Nanobody variants against a bacterial HEPN domain protein

The starting design is a nanobody (VHH) that sits against a mostly helical face of its target, a bacterial HEPN domain-containing protein. All structures here are predicted, and every verdict on binding is computed from them rather than measured.

Target: MKTKSEHISFWVEQSIDDWKAVHTLFNGKNYLQSLFFAHLVVEKLCKSVWIKYNTENVPPRTHNLVFLLSSTPIKLAEEKSEFLLTLNRFQLEGRYPDYLTKIQNICTEEFASSIINSTNELRIWLLENLQ

Starting binder: EVQLVESGGGVVQPGGSLRLSCAASGFTSTLGDWYWYRQAAGIERELIASIIYRDITGYADSVKGRFTISRDNSENTMYLQMNSLRAEDTGLYYCVKYYLDPGSRVGGVDVWGQGTLVTVSS

Computed backbone of the complex, before any changes:
Amino acid sequence: MKTKSEHISFWVEQSIDDWKAVHTLFNGKNYLQSLFFAHLVVEKLCKSVWIKYNTENVPPRTHNLVFLLSSTPIKLAEEKSEFLLTLNRFQLEGRYPDYLTKIQNICTEEFASSIINSTNELRIWLLENLQ
Amino acid sequence: EVQLVESGGGVVQPGGSLRLSCAASGFTSTLGDWYWYRQAAGIERELIASIIYRDITGYADSVKGRFTISRDNSENTMYLQMNSLRAEDTGLYYCVKYYLDPGSRVGGVDVWGQGTLVTVSS
Repeated sequence: MKTKSEHISFWVEQSIDDWKAVHTLFNGKNYLQSLFFAHLVVEKLCKSVWIKYNTENVPPRTHNLVFLLSSTPIKLAEEKSEFLLTLNRFQLEGRYPDYLTKIQNICTEEFASSIINSTNELRIWLLENLQ
Repeated sequence: EVQLVESGGGVVQPGGSLRLSCAASGFTSTLGDWYWYRQAAGIERELIASIIYRDITGYADSVKGRFTISRDNSENTMYLQMNSLRAEDTGLYYCVKYYLDPGSRVGGVDVWGQGTLVTVSS
């Protein structure tokens, strides 16, 4: 049986693999896909934080990143809520094929780089909340 | 009951300017990212401008340098300043807000306006 600490480590370790995928996809000029993995990194870290602050070890089945953190005592500044919403845009799993094709035009190198940099800031902040 | 209402469309000469507005009502939060799409006759809708977190903006190549997106979060309103208009800018312009309710398990959704017509002709 996994302990609470092992459940947290599982999600954190999977986020590390996704973070590597972000950079591989960005370097390959697959910017939309890179941002999808940036979303997954943050989602998995949000689930890790949720497990830390809740009795259960199975996080809610939701892709709403703001909702996940609102179920913890972590104070979420408005700027962080805004960025989590922006990242939520890039949740592609289970969506209809036309959902994100419309945003392809804005997924330039500059745009993706900006989002990835903000993702790293948020990722570091979430990891600090796990300590 | 959430609504987006575009305004400011009209007929303008080539080289002219228009300012589009989009007012949001019925939302439980001002949390959202904003987009302008346009659709010319016989063509799929094209994303032309976005304004998101930290007022980071994005533009399609076809409008870059001529169009400027902005927003006023306190008024839950978005704008598109269109300068140096060309005949190919003719079309229906749609306001879109990607909205996420922080108190709900539901993920973000796109809310669409009805569109405002821009006609560039001599």

Numbering runs sequentially along each chain, without an antibody scheme. The binder's Leu31 and Asp33 in CDR1 and Tyr98 and Leu100 in CDR3 gather around target Leu85. In CDR2, Ile52 rests on target Phe111, while Tyr53 and Arg54 face an acidic patch. Framework residues Tyr37 and Leu47 lie against target Lys102.

The first mutant combines G32V and L100M. Binder Gly32 grazes target Leu85, and Leu100 nestles among target Asn64, Val66, Leu85 and Asn88. The binder bearing both changes is predicted to stick far worse than the starting design. No reliable pose emerges, and the effect of adding bulk in CDR1 cannot be separated from that of a more flexible side chain in CDR3.

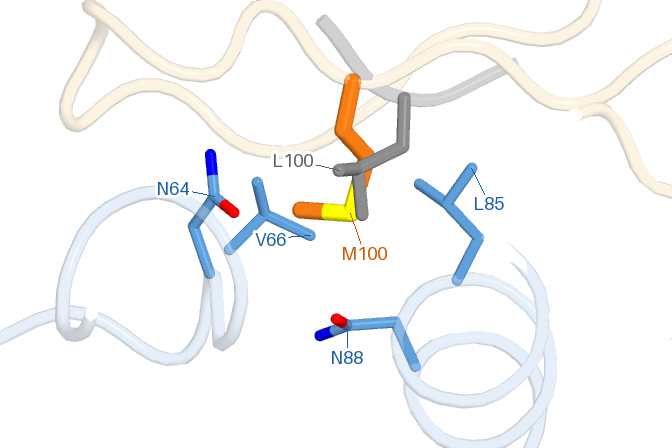
L100M beside target Asn64, Val66, Leu85 and Asn88, with the old side chain gray, the new one orange and target residues blue. Only one of the repeated predictions is pictured each time, with dashes for its possible hydrogen bonds; a bond that most other predictions lack is treated as absent in the text.

Y98E replaces a binder tyrosine that lies on target Leu85 and Arg89 and hydrogen-bonds to the backbone of Asn88 and Arg89. Compared with the starting design, it produces far looser predicted binding. The binder cannot be placed with confidence. Glutamate could in principle pair with the arginine, but that probably cannot replace the ring's broad packing surface.

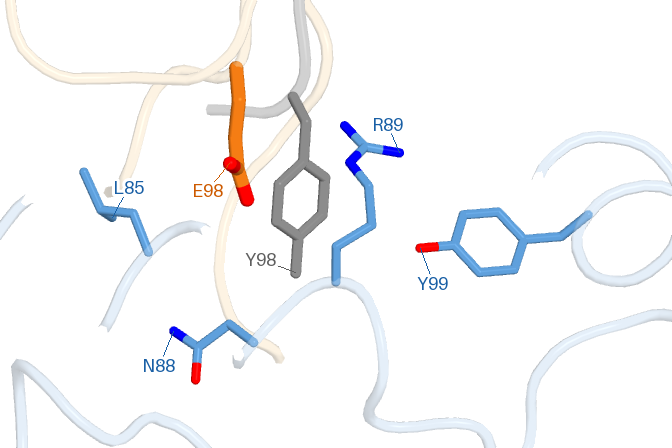
Y98E beside target Leu85, Asn88, Arg89 and Tyr99.

G32W puts a large ring in place of the binder glycine next to target Leu85. As far as modelled binding goes, the change is highly detrimental relative to the start. There is no trustworthy pose to inspect, though the loop may simply lack room for tryptophan.

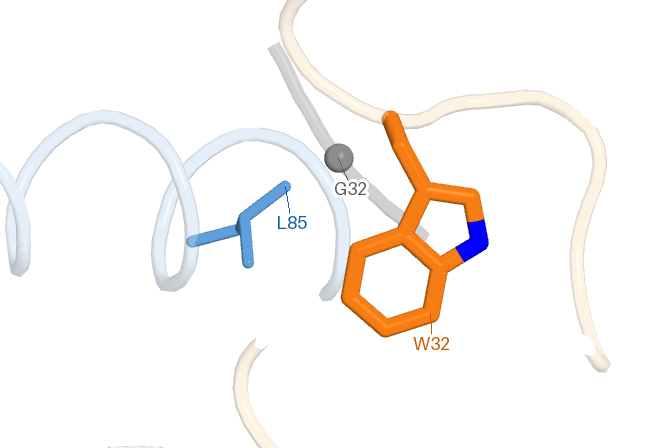
G32W beside target Leu85.

G32P swaps the same glycine, with its faint contact to target Leu85, for proline. This binder is expected to stick far worse than the starting design, and again its placement is uncertain. Valine, tryptophan and proline have all appeared here in poor mutants, suggesting that CDR1 needs glycine's small size or backbone freedom.

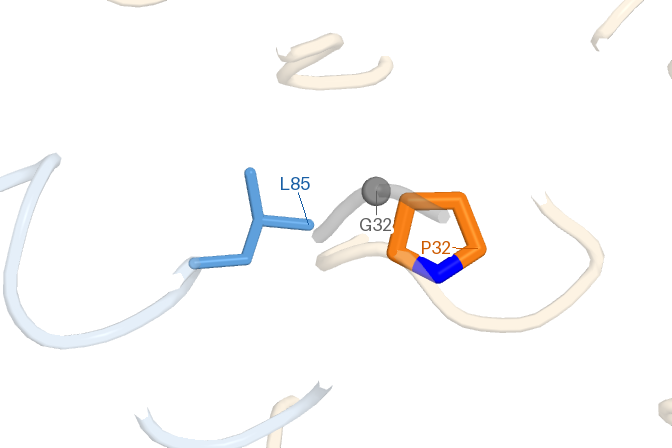
G32P beside target Leu85.

The next mutant pairs L31I with Y99E. Binder Leu31 touches target Ser81, Glu82 and Leu85, while binder Tyr99 in CDR3 only brushes Leu85. The pair produces predicted binding about equivalent to the start and is not kept. Ile31 lies against target Glu78 and Glu82, and Glu99 stays peripheral. Binder Arg71 gains a salt bridge to target Glu82, while binder Tyr98 loses its hydrogen bonds to the target backbone, so gains and losses may cancel.

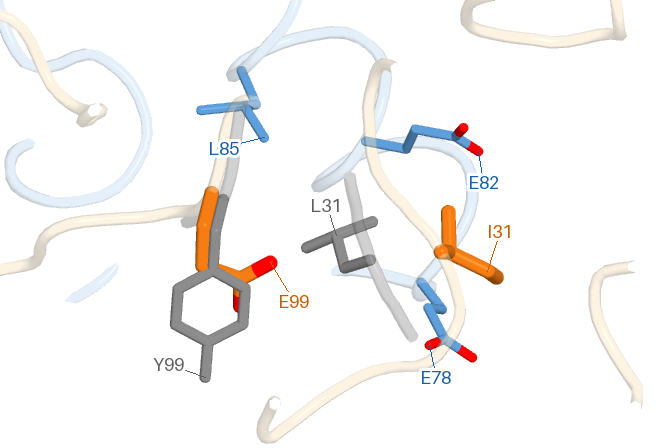
L31I and Y99E near target Glu78, Glu82 and Leu85, with the old binder laid onto the new pose.

S104H alters a CDR3 serine that shares a backbone hydrogen bond with target Asn64. For computed binding the change is neutral, and the starting design remains the best design so far. The histidine hardly reaches Asn64, and binder Asp101 also loses its bond there, but binder Glu44 gains a salt bridge to target Lys102. These particular loop contacts seem dispensable.

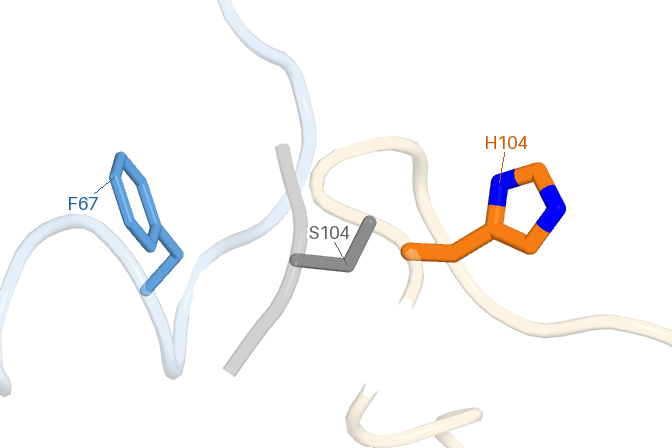
S104H near target Phe67.

R54L removes the CDR2 arginine that forms salt bridges with target Glu79 and Glu121. The binder bearing it is predicted to stick worse than the starting design. Leucine only skims target Glu79 and Glu82, and the likely cost is the loss of a positive charge facing this acidic patch.

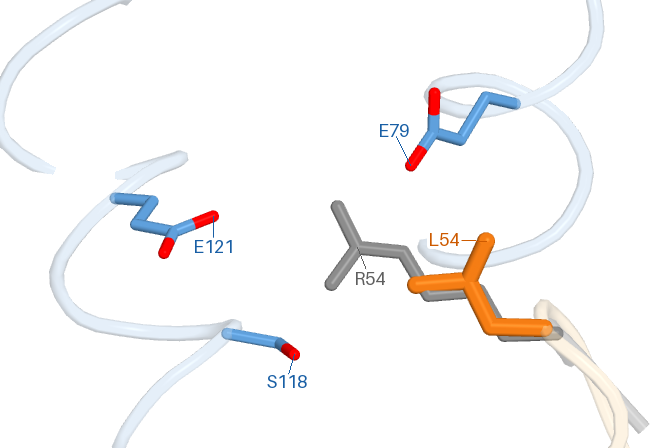
R54L beside target Glu79, Ser118 and Glu121.

Y98F and V106E come together in CDR3. Binder Tyr98 covers target Leu85 and Arg89 and bonds to the nearby backbone, while Val106 has a backbone hydrogen bond with target Asn64. Compared with the start, the pair produces tighter predicted binding, and both changes carry forward as the best design so far. Phe98 keeps the ring's packing, both new residues touch target Leu92, and binder Arg71 pairs with target Glu82. The tyrosine hydroxyl appears unnecessary, and the extra packing may help, but neither change can be credited alone.

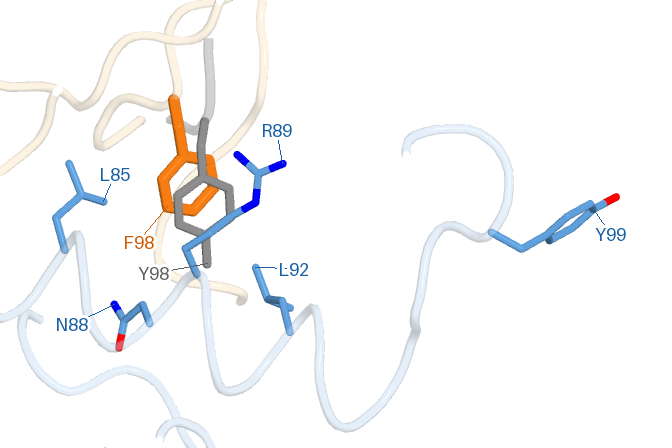
Y98F beside target Leu85, Asn88, Arg89, Leu92 and Tyr99.

D33L and F98E are made on this new background. Binder Asp33 hydrogen-bonds to target Thr86, close to the like charge of Glu82, and Phe98 rests on target Leu85, Arg89 and Leu92. For predicted binding, the combination is strongly detrimental. Leu33 packs against target Glu82 and Leu85, and Glu98 forms a salt bridge with target Arg89. That bridge apparently does not make up for losing the ring, the bond to Thr86, or both.

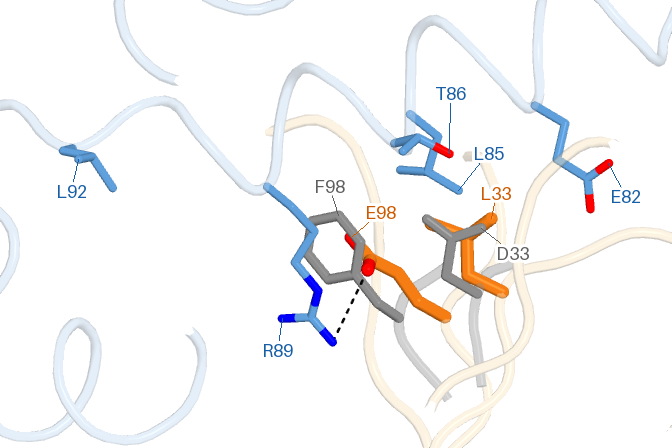
F98E and D33L among target Glu82, Leu85, Thr86, Arg89 and Leu92.

L31R and Y53R bring arginines to the acidic patch. Binder Leu31 now touches target Glu78 and Glu82, while Tyr53 lies across target Glu79, Glu82 and Phe83 and hydrogen-bonds to Glu79. The mutant is expected to stick far worse than the best design so far. It yields no dependable pose. Complementary charge may be a poor substitute for fit, though either change could be responsible.

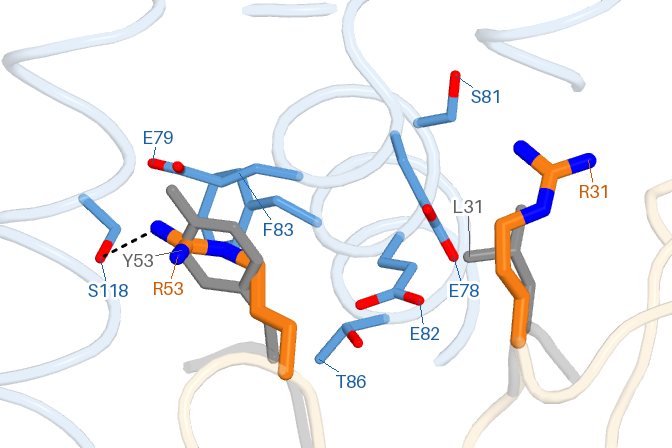
Y53R and L31R among target Glu78, Glu79, Ser81, Glu82, Phe83, Thr86 and Ser118.

T57Y enlarges a CDR2 residue that only just reaches target Phe111. Against the best design so far, it produces much looser modelled binding. The tyrosine makes no consistent contact with the target, so the contacts do not explain the drop.

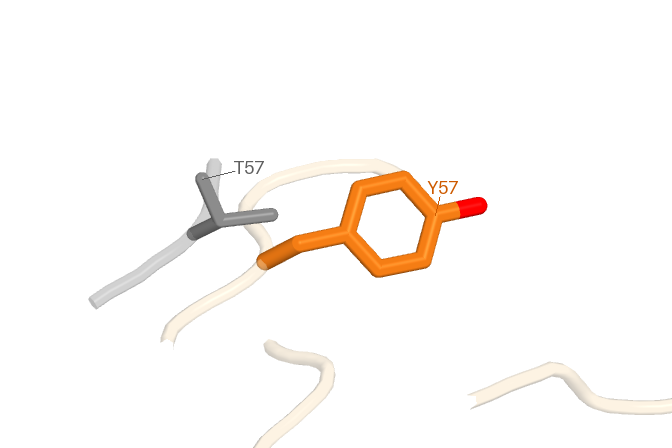
T57Y, with no target residue close enough to be drawn.

D33E and F98R alter the binder aspartate bonded to target Thr86 and the ring lying on target Leu85, Arg89 and Leu92. In computed binding, the pair is detrimental relative to the best design so far. Glu33 still bonds to Thr86, now to its backbone as well. Arg98 retains some packing but loses Leu92 and puts a positive charge beside target Arg89. Repulsion is a plausible cause, although this mutant does not isolate it.

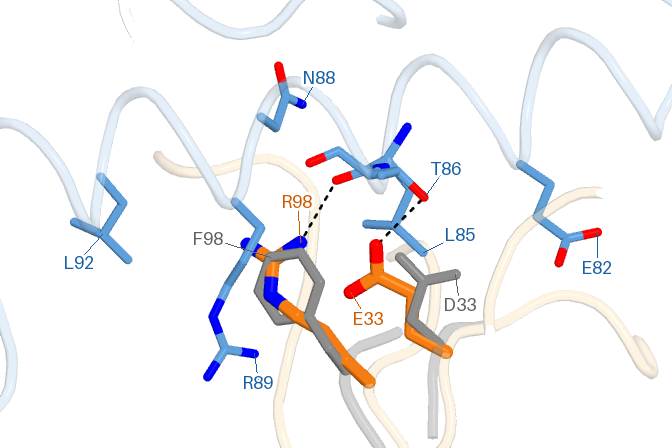
F98R and D33E among target Glu82, Leu85, Thr86, Asn88, Arg89 and Leu92.

G58V and E106F change a CDR2 glycine that grazes target Ile106 and Phe111, and the CDR3 glutamate resting on target Leu92. The binder bearing them is predicted to stick far worse than the best design so far. With no convincing pose, crowding or a distorted loop at either site is only a guess.

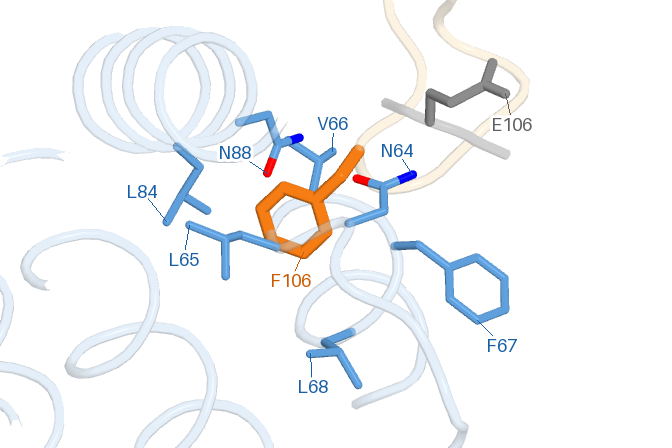
E106F laid onto the earlier design's pose, near target Asn64, Leu65, Val66, Phe67, Leu68, Leu84 and Asn88.

R54Y substitutes a ring for the binder arginine that bridges target Glu79 and Glu121. Compared with the best design so far, it produces far looser predicted binding. Tyrosine leans on Glu79, but the salt bridges are gone. Together with the leucine result, this points to a need for positive charge here.

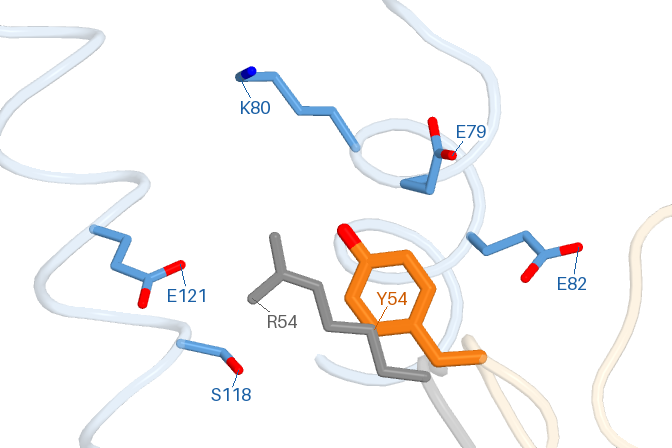
R54Y beside target Glu79, Lys80, Glu82, Ser118 and Glu121.

I52M changes the CDR2 isoleucine that sits on target Thr86 and Phe111. As far as predicted binding goes, it is highly beneficial relative to the best design so far, and it is kept. Methionine touches the same residues. Elsewhere, binder Tyr35 gains a hydrogen bond to target Arg89, and binder Tyr37 and Ile56 gain packing against target Lys102 and Ile115, respectively. The unbranched, flexible side chain may let the surrounding surface settle more closely.

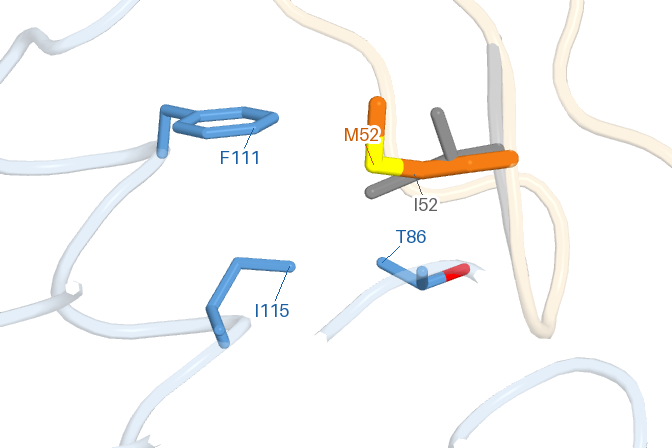
I52M beside target Thr86, Phe111 and Ile115.

The best design overall carries I52M, Y98F and V106E. Its interface is confidently modelled, and it is predicted to bind far better than the start.

Final binder: EVQLVESGGGVVQPGGSLRLSCAASGFTSTLGDWYWYRQAAGIERELIASIMYRDITGYADSVKGRFTISRDNSENTMYLQMNSLRAEDTGLYYCVKFYLDPGSREGGVDVWGQGTLVTVSS

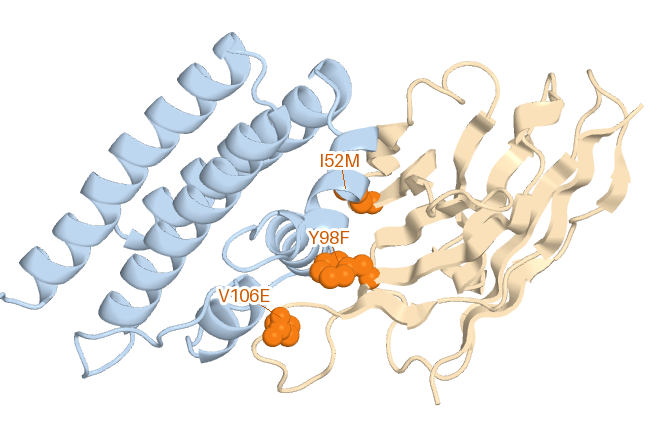
The final complex, with the target pale blue, the binder pale orange and side chains that differ from the start as orange spheres.

Against this target, the predictions favor nonpolar packing flanked by matched charges. They prefer methionine to isoleucine at binder position 52, over target Thr86 and Phe111, and support an aromatic ring at 98, over target Leu85 and Arg89. Arginine suits position 54, facing target Glu79 and Glu121. Less directly supported are binder Asp33 bonding to target Thr86, binder Tyr53 lying across the acidic patch, and binder Glu106, which pairs with target Arg95 in the final model.

The predictions disfavor replacing binder Gly32, putting a charge at 98, removing the charge at 54, or placing tyrosine at 57. They also argue against arginines at 31 and 53 together, and against valine at 58 combined with phenylalanine at 106. Even a binder residue that scarcely meets the target can be costly to change.